Side-chain changes in a minibinder against a DUF402 domain-containing protein

A tyrosine on a loop marks the site considered here on a DUF402 domain-containing protein. The strands of the site add a methionine, a tryptophan, threonines and charged residues.

The target sequence, possibly one domain of the protein: MGEGRTHLGPLELTDGRWGVGDATRPDTHWVEFRPDGLHQHEPDSEGRLIPWSRIMTGIWITWGKHSWNTSARGVYTLRGSVASRNGGWMHMTLRHPYEDHLLRFDQHARPYRALDALRLEYLLRQLIDEGKPHLLGDPEWVGHAVAHLAGGRERWTTYRALRRAAAEALAAADT

The starting binder, a helical design of 64 residues: MTEAEKFAKFKLEQLKKNAKKFGKEGEKILKKLKDDPELAAKIFKQTPDGIKAFEAFLDYLKRQ

Backbone model:
């Protein structure tokens, strides 16, 4: 059921690495959760690394081809699924220097529910708010957090419910 | 300065460039947020687009 879960929304486990997007597709944009930070994979480039310590605020996930279309957050099918085209963006505010920053994933490895994407977003935001984004670089920790969030039965998402679920996942994964 | 104050200051400076689009009432509220960085941080954490975050806050105030 939740044991051995390999995904939560756009987050996927591929060959022992957690990432947002589709790591199985060559020459695409996707974001790897590494021990030392978030690594942006890009076509025809070695990409770039954002160290965990630079991440001040975020992360927000939006969908679509264009990063400026933040109104598309939560634009879902009638069944609550994210459309399979165009991928999305991970938005954050960085320090040293202070700047808004974007990372890109242009593929969805699988269809996923809007609820699972929101659960992921709030886990990320909770970790950053608590000064613990480095835990995202620990694949075992992430696997436990994903299992907890994917196994949750709450079907209605409110801001408070999502934050509570993220806090519970953080507590459960740390044990 | 707290992390919330640093984040709020950064976002408020970005909005300064667009202050006139919010009208006189919006500009007054924006100035008040500079004196309440904890509230400002809470507002700007809701979405990556600072303009949309502030517009949502103005709409909220109109409905009270």
């Amino acid at each position: 059921m939740g044991e051995g879960r390999t995904h939560l929304g756009p987050l996927e486990l591929t060959d022992g690495r957690w990432g947002v997007g589709d790591a199985t597709r060559p020459d695409t944009h996707w974001v790897e959760f590494r021990p030392d930070g978030l690594h942006q994979h890009e076509p025809d480039s070695e990409g770039r690394l954002i160290p965990w310590s630079r991440i001040m605020t975020g992360i927000w996930i939006t969908w679509g081809k264009h990063s400026w279309n933040t109104s598309a957050r939560g634009v879902y099918t009638l069944r609550g699924s994210v459309a399979s085209r165009n991928g999305g963006w991970m938005h954050m505010t960085l320090r040293h220097p202070y700047e808004d920053h974007l990372l890109r994933f242009d593929q969805h490895a699988r269809p996923y529910r809007a609820l699972d994407a929101l659960r992921l977003e709030y886990l990320l935001r909770q970790l950053i708010d608590e000064g613990k984004p480095h835990l995202l670089g620990d694949p075992e920790w992430v696997g436990h957090a994903v299992a907890h969030l994917a196994g949750g039965r709450e079907r209605w998402t409110t801001y408070r419910a999502l934050r509570r679920a993220a806090a519970e996942a953080l507590a459960a994964a740390d044990t | 300065m707290t992390e919330a104050e640093k984040f709020a200051k950064f976002k408020l400076e970005q909005l300064k460039k667009n202050a006139k689009k919010f009208g006189k009432e919006g500009e007054k509220i924006l100035k008040k947020l500079k004196d309440d960085p904890e509230l400002a941080a809470k507002i700007f954490k809701q979405t990556p687009d600072g303009i949309k975050a502030f517009e949502a806050f103005l709409d909220y105030l109109k409905r009270q």

All structures and binding effects here are computational predictions, and none comes from experiment. Each trial alters the parent sequence, meaning the best binder so far, and is judged against it.

Trial 1. E3, in the binder's first helix, forms a salt bridge with target R95. Is the predicted effect of E3D on affinity positive, negative, or null?

Result: Positive. D3 keeps the salt bridge and also rests against target M56, while binder F7 gains contact with target W60. The shorter side chain probably fits more snugly while supplying the same charge. E3D joins the parent sequence.

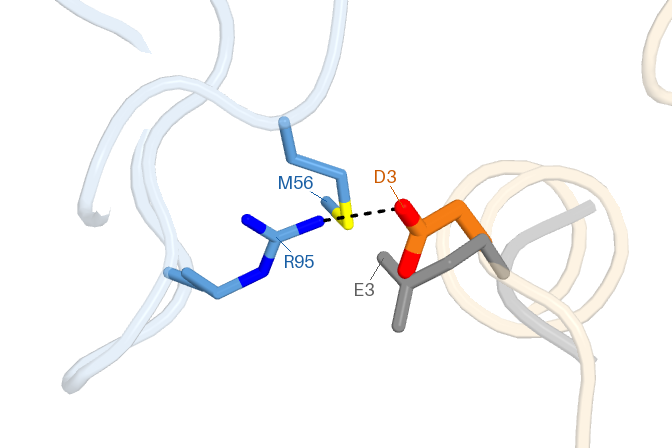
E3D beside target M56 and R95, with the old side chain in gray, the new one in orange and target residues in blue. Here and below, any dashes link polar atoms that lie close in one sampled model; the discussion ignores those that don't recur across predictions.

Trial 2. Binder K6, one helical turn along, lies against target Y98. Does K6E weaken the modelled interaction?

Result: Yes, it weakens it. E6 stays against Y98 and even adds a hydrogen bond to it, so the contacts do not explain the loss. The change is set aside.

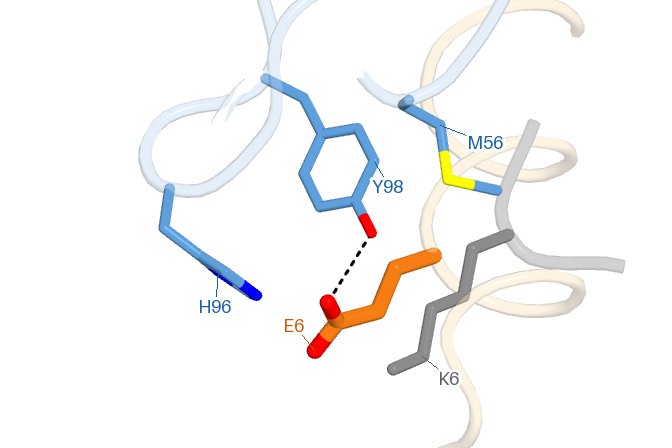
K6E with target M56, H96 and Y98.

Trial 3. T47, in a binder loop, only grazes target W60 and T70. Is T47A a neutral change for predicted binding?

Result: No, it is strongly detrimental. A47 brushes only W60. Binder D3 gains a hydrogen bond to target Y98, but binder F7 leaves W60, and binder K45 loses its backbone hydrogen bond to W60 and its salt bridge with target D129. The loop residue may influence how the whole binder sits. The parent sequence stands.

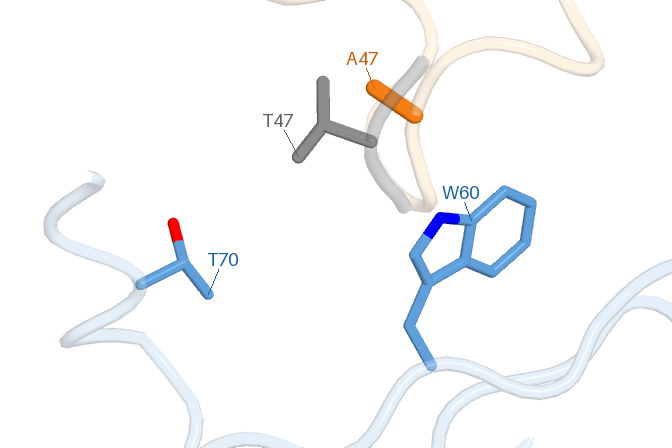
T47A with target W60 and T70.

Trial 4. F7, in the binder's first helix, nestles among target M56, T57, W60 and T93. What happens to predicted affinity when F7A is introduced?

Result: It falls sharply. A7 reaches only T57. Binder F10 and Q14 also lose their contacts with target D100, and binder K45 comes away from T57. A methyl group probably cannot fill the space left by the ring. F7 stays.

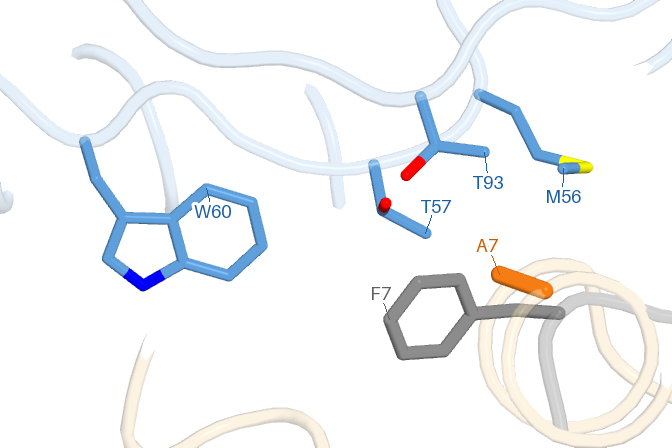
F7A with target M56, T57, W60 and T93.

Trial 5. A4, in the binder's first helix, has no lasting target contact, while binder K6 lies against target Y98 and binder T47 skims target W60 and T70. Is the computed effect of A4N/K6E/T47A on affinity positive, negative, or null?

Result: Positive. N4 lightly touches target M56, E6 rests on Y98, and A47 grazes W60. Binder D3 gains backbone and side-chain hydrogen bonds to Y98, and binder F7 trades W60 for Y98. Binder K45 loses its backbone hydrogen bond to W60 and its salt bridge with target D129.

K6E and T47A each hurt alone, so the changes appear to depend on one another, perhaps by settling the first helix toward Y98. A4N is not tested separately and cannot take the credit by itself. All three enter the parent sequence.

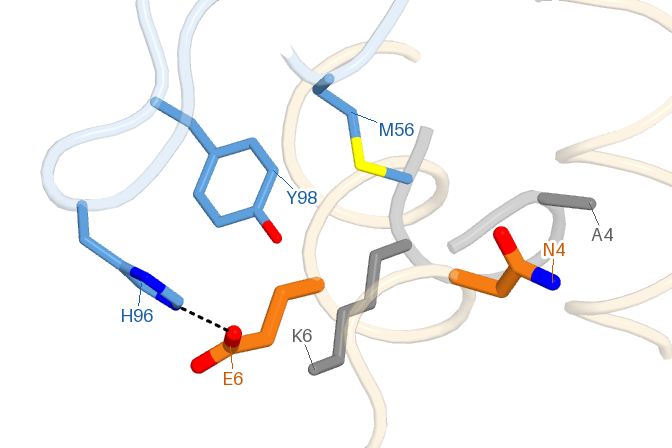
K6E and A4N with target M56, H96 and Y98.

Trial 6. D35 in the binder's second helix, and F54 and E55 in its fourth, make no sustained contact with the target. Does D35K/F54L/E55L weaken the predicted interaction?

Result: Yes, it does. The new residues also stay off the target, yet binder K45 loses its contact with target T57. An indirect effect on the binder's helices is possible, though no single change can be blamed. None is kept.

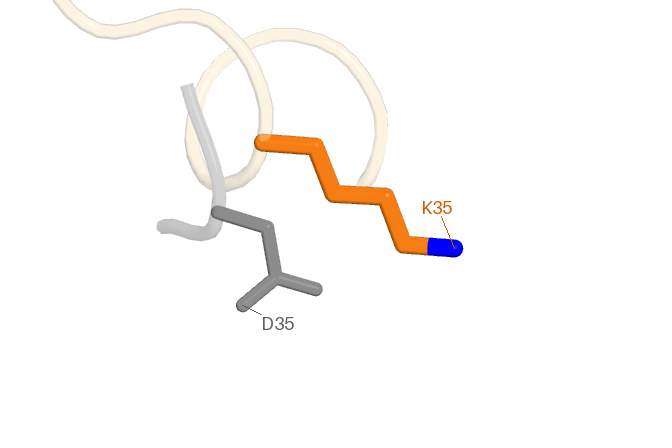
D35K, with no target residue near enough to draw.

Trial 7. Binder F7 now sits against target M56, T57, T93 and Y98. Is F7H neutral as far as modelled binding goes?

Result: No, it is highly detrimental, and the binder can no longer be placed reliably on the target. Histidine keeps a ring but is smaller and more polar, which probably suits this largely nonpolar patch poorly. F7 stays.

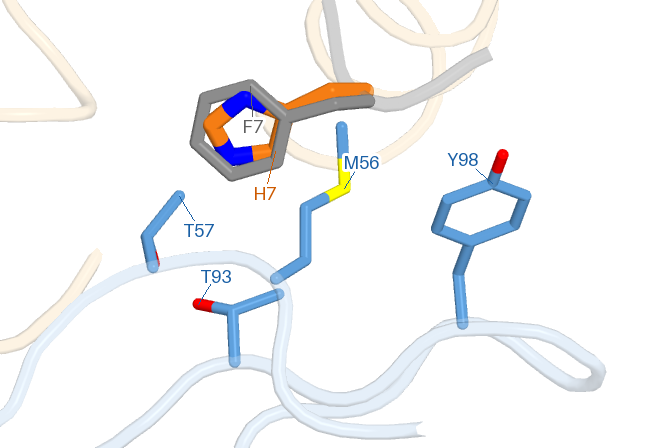
F7H with target M56, T57, T93 and Y98.

Trial 8. K52, in the binder's fourth helix, hydrogen-bonds to target T70. What happens to expected affinity with K52E?

Result: It holds about steady. E52 has no persistent target contact, which suggests that the lysine's hydrogen bond is worth little, as is common where water can take a partner's place. The parent sequence keeps K52.

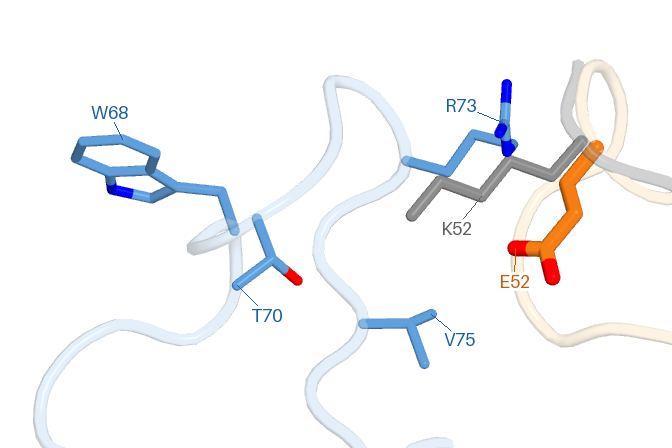
K52E with target W68, T70, R73 and V75.

Trial 9. L30, in the binder's second helix, lies away from the interface. Is the predicted effect of L30I positive, negative, or null?

Result: Essentially null. I30 is also clear of the target, and the helix seems to accept either of these similar hydrophobic side chains. The change is not carried forward.

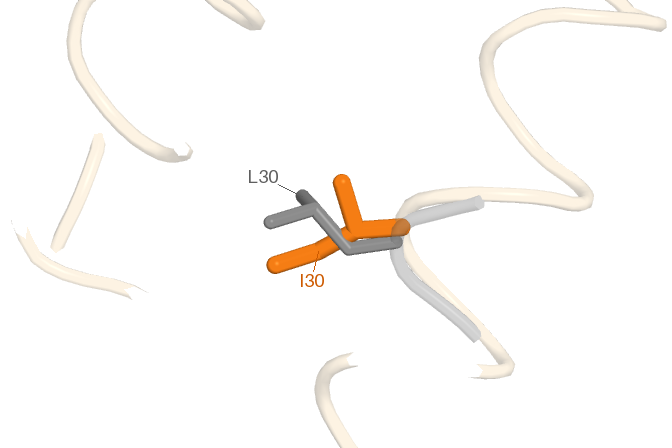
L30I, with no target residue close enough to show.

Trial 10. E13 belongs to the binder's first helix but has no regular partner on the target. Does E13D weaken the computed interaction?

Result: No, the interaction is essentially unaffected. D13 keeps the charge and likewise finds no partner, so the shortening probably costs little. E13 remains.

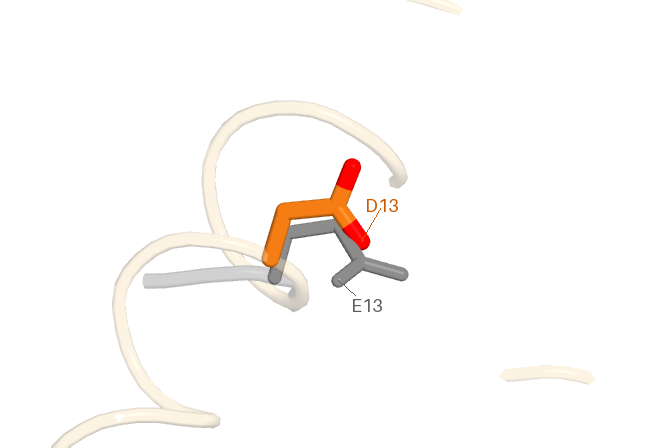
E13D, with no target residue within drawing range.

Trial 11. P48, in the loop between the binder's third and fourth helices, presses against target W60 and H91. Is P48Q neutral for predicted binding?

Result: No, it is severely detrimental, and no dependable bound arrangement emerges. Proline restrains the backbone and offers a compact nonpolar ring to aromatic neighbours, and a flexible, polar glutamine probably does neither job. P48 stays.

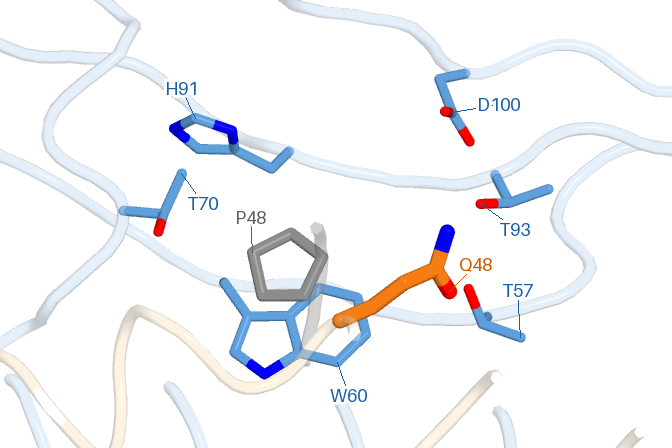
P48Q laid onto the parent sequence's pose, with target T57, W60, T70, H91, T93 and D100.

Trial 12. E13 in the binder's first helix, and A53 and E55 in its fourth, form no stable target contacts. What happens to modelled affinity when E13D/A53G/E55L is introduced?

Result: It falls steeply. None of the new residues engages the target, so the contacts offer no explanation. E13D alone is about neutral, which casts suspicion on the other changes or on the combination. Glycine can destabilize a helix, and E55L features in both this loss and trial 6, but neither is isolated. The set is dropped.

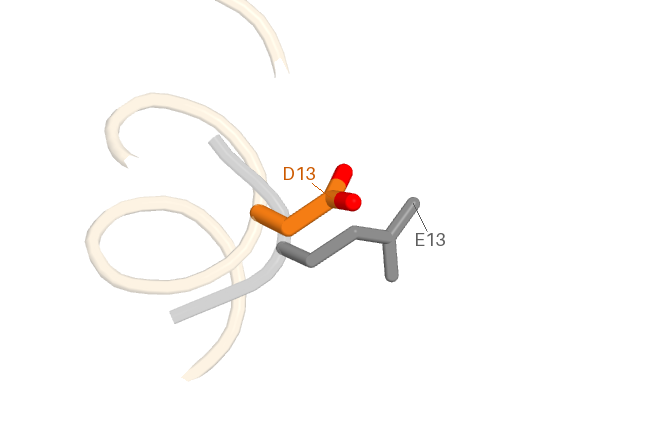
E13D, with no target residue near enough to appear.

Trial 13. F10, in the binder's first helix, lies across target T93, Y98, E99 and D100. Is the predicted effect of F10D on affinity positive, negative, or null?

Result: Strongly negative, with no trustworthy placement of the binder. The change removes a broad nonpolar surface and would put a negative charge near target E99 and D100, so lost packing and repulsion probably both contribute. F10 stays.

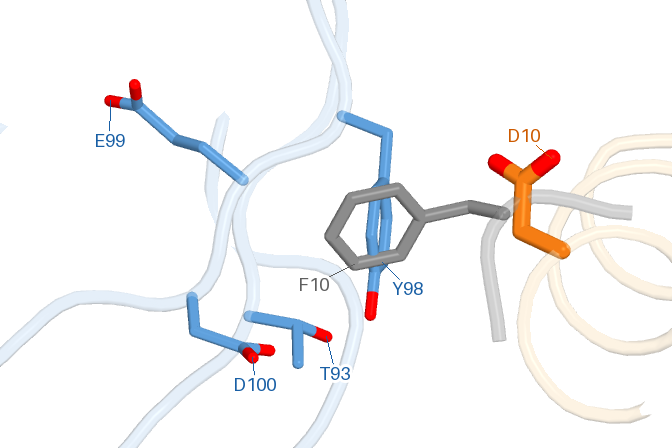
F10D with target T93, Y98, E99 and D100.

Trial 14. A19, K34 and L58, in the binder's first, second and fourth helices respectively, have no lasting hold on the target. Does A19P/K34E/L58V weaken the modelled interaction?

Result: No, it is about the same. The replacements also stay off the target. Proline often disrupts helices, but this combination shows no clear net cost. The parent sequence is unchanged.

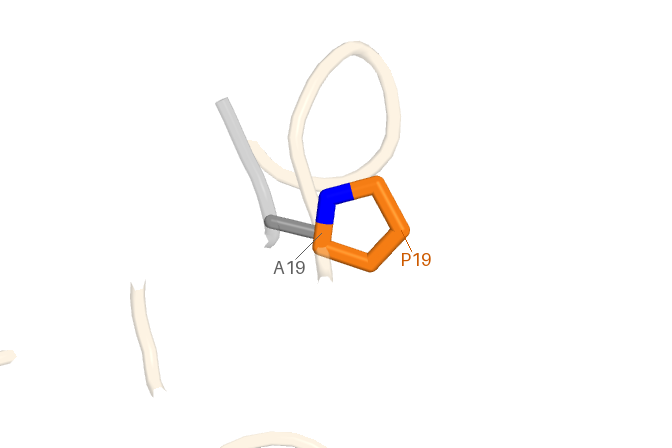
A19P, with no target residue close enough to draw.

Trial 15. Binder E6 rests against target Y98. Is E6V a neutral change for computed binding?

Result: No, it is very detrimental. V6 still touches Y98, but binder D3 loses its hydrogen bonds to that tyrosine and binder F7 parts from it. Binder K45 gains backbone hydrogen bonds to target W60 and R125 and a salt bridge with target D129, without making up the loss. Taken with trials 2 and 5, this suggests that position 6 acts through how it seats its neighbours, in a way that depends on the surrounding sequence. E6 stays.

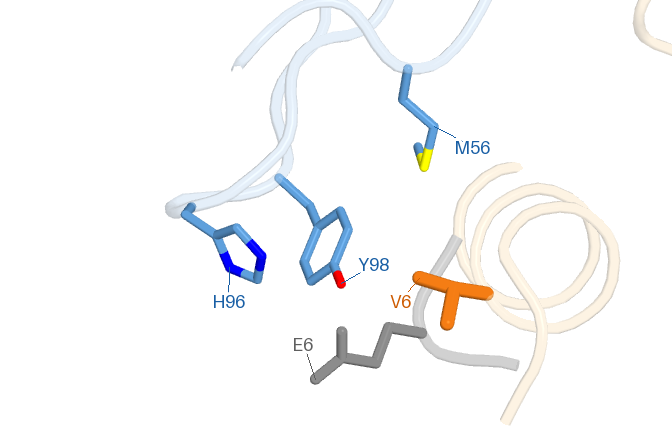
E6V with target M56, H96 and Y98.

Trial 16. The ring of binder F7 contacts target M56, T57, T93 and Y98. What happens to predicted affinity with F7L?

Result: It drops a long way. L7 keeps only M56 and T57. Binder K11 gains a hydrogen bond to T93, but binder D3 loses its contact with M56 and its hydrogen bonds to Y98. Since alanine and histidine also fare badly, the position appears to need a side chain that is at once large, flat and nonpolar. F7 is retained.

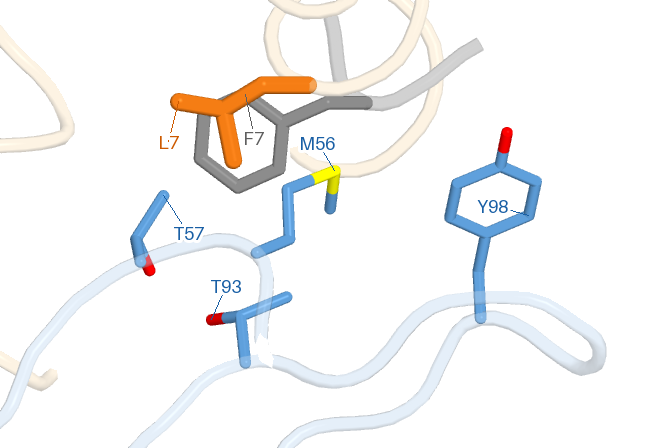
F7L with target M56, T57, T93 and Y98.

Trial 17. Binder D3 lies against target M56 and R95, forms a salt bridge with R95, and makes backbone and side-chain hydrogen bonds to target Y98. Is the expected effect of D3G on affinity positive, negative, or null?

Result: Negative, by a large margin. G3 retains only the backbone hydrogen bond to Y98. Losing the side chain's charge pairing and packing is the likely cause, and glycine may also loosen the start of the helix. D3 stays.

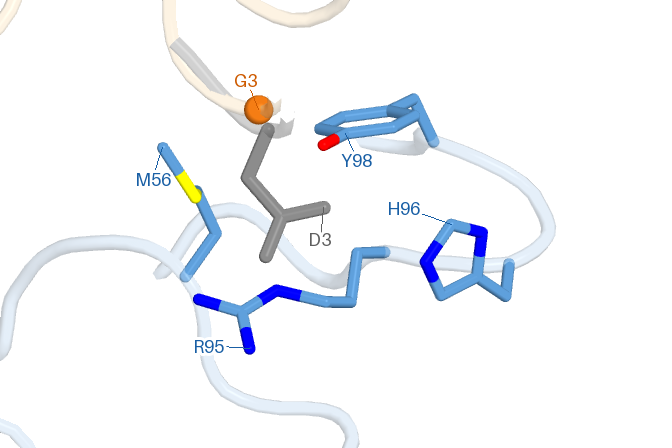
D3G with target M56, R95, H96 and Y98.

The best design overall comes from trial 5 and carries E3D/A4N/K6E/T47A. It is predicted to bind far better than the starting design, and its interface is modelled with confidence.

Its sequence: MTDNEEFAKFKLEQLKKNAKKFGKEGEKILKKLKDDPELAAKIFKQAPDGIKAFEAFLDYLKRQ

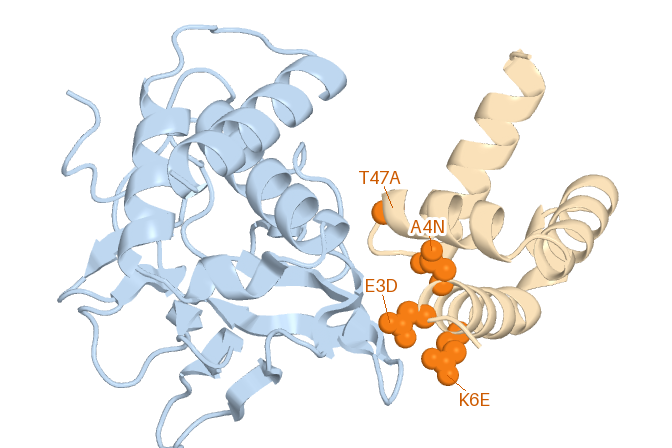
The whole final complex, with the target in pale blue, the binder in pale orange and the side chains that differ from the start as orange spheres.

The predictions favor a binder whose first helix gathers around target Y98. Binder position 3 does best with aspartate, which pairs with target R95 and hydrogen-bonds to Y98. Phenylalanine is favored at position 7, over target M56, T57, T93 and Y98, and at position 10, over target T93 and Y98 to D100. Proline at position 48 supplies another anchor on target W60 and H91. Binder N4, E6 and A47 are favored as a set, although the last two each hurt when introduced alone.

Binder K11 and Q14 make polar contacts with target D100, and binder K45 touches target T57, but these positions are not tested directly. The hydrogen bond from binder K52 appears dispensable, and changes confined to positions off the interface bring no gain and sometimes a loss. The predictions argue most strongly against a smaller or more polar residue at binder position 7, aspartate at 10, glycine at 3, valine at 6 and glutamine at 48.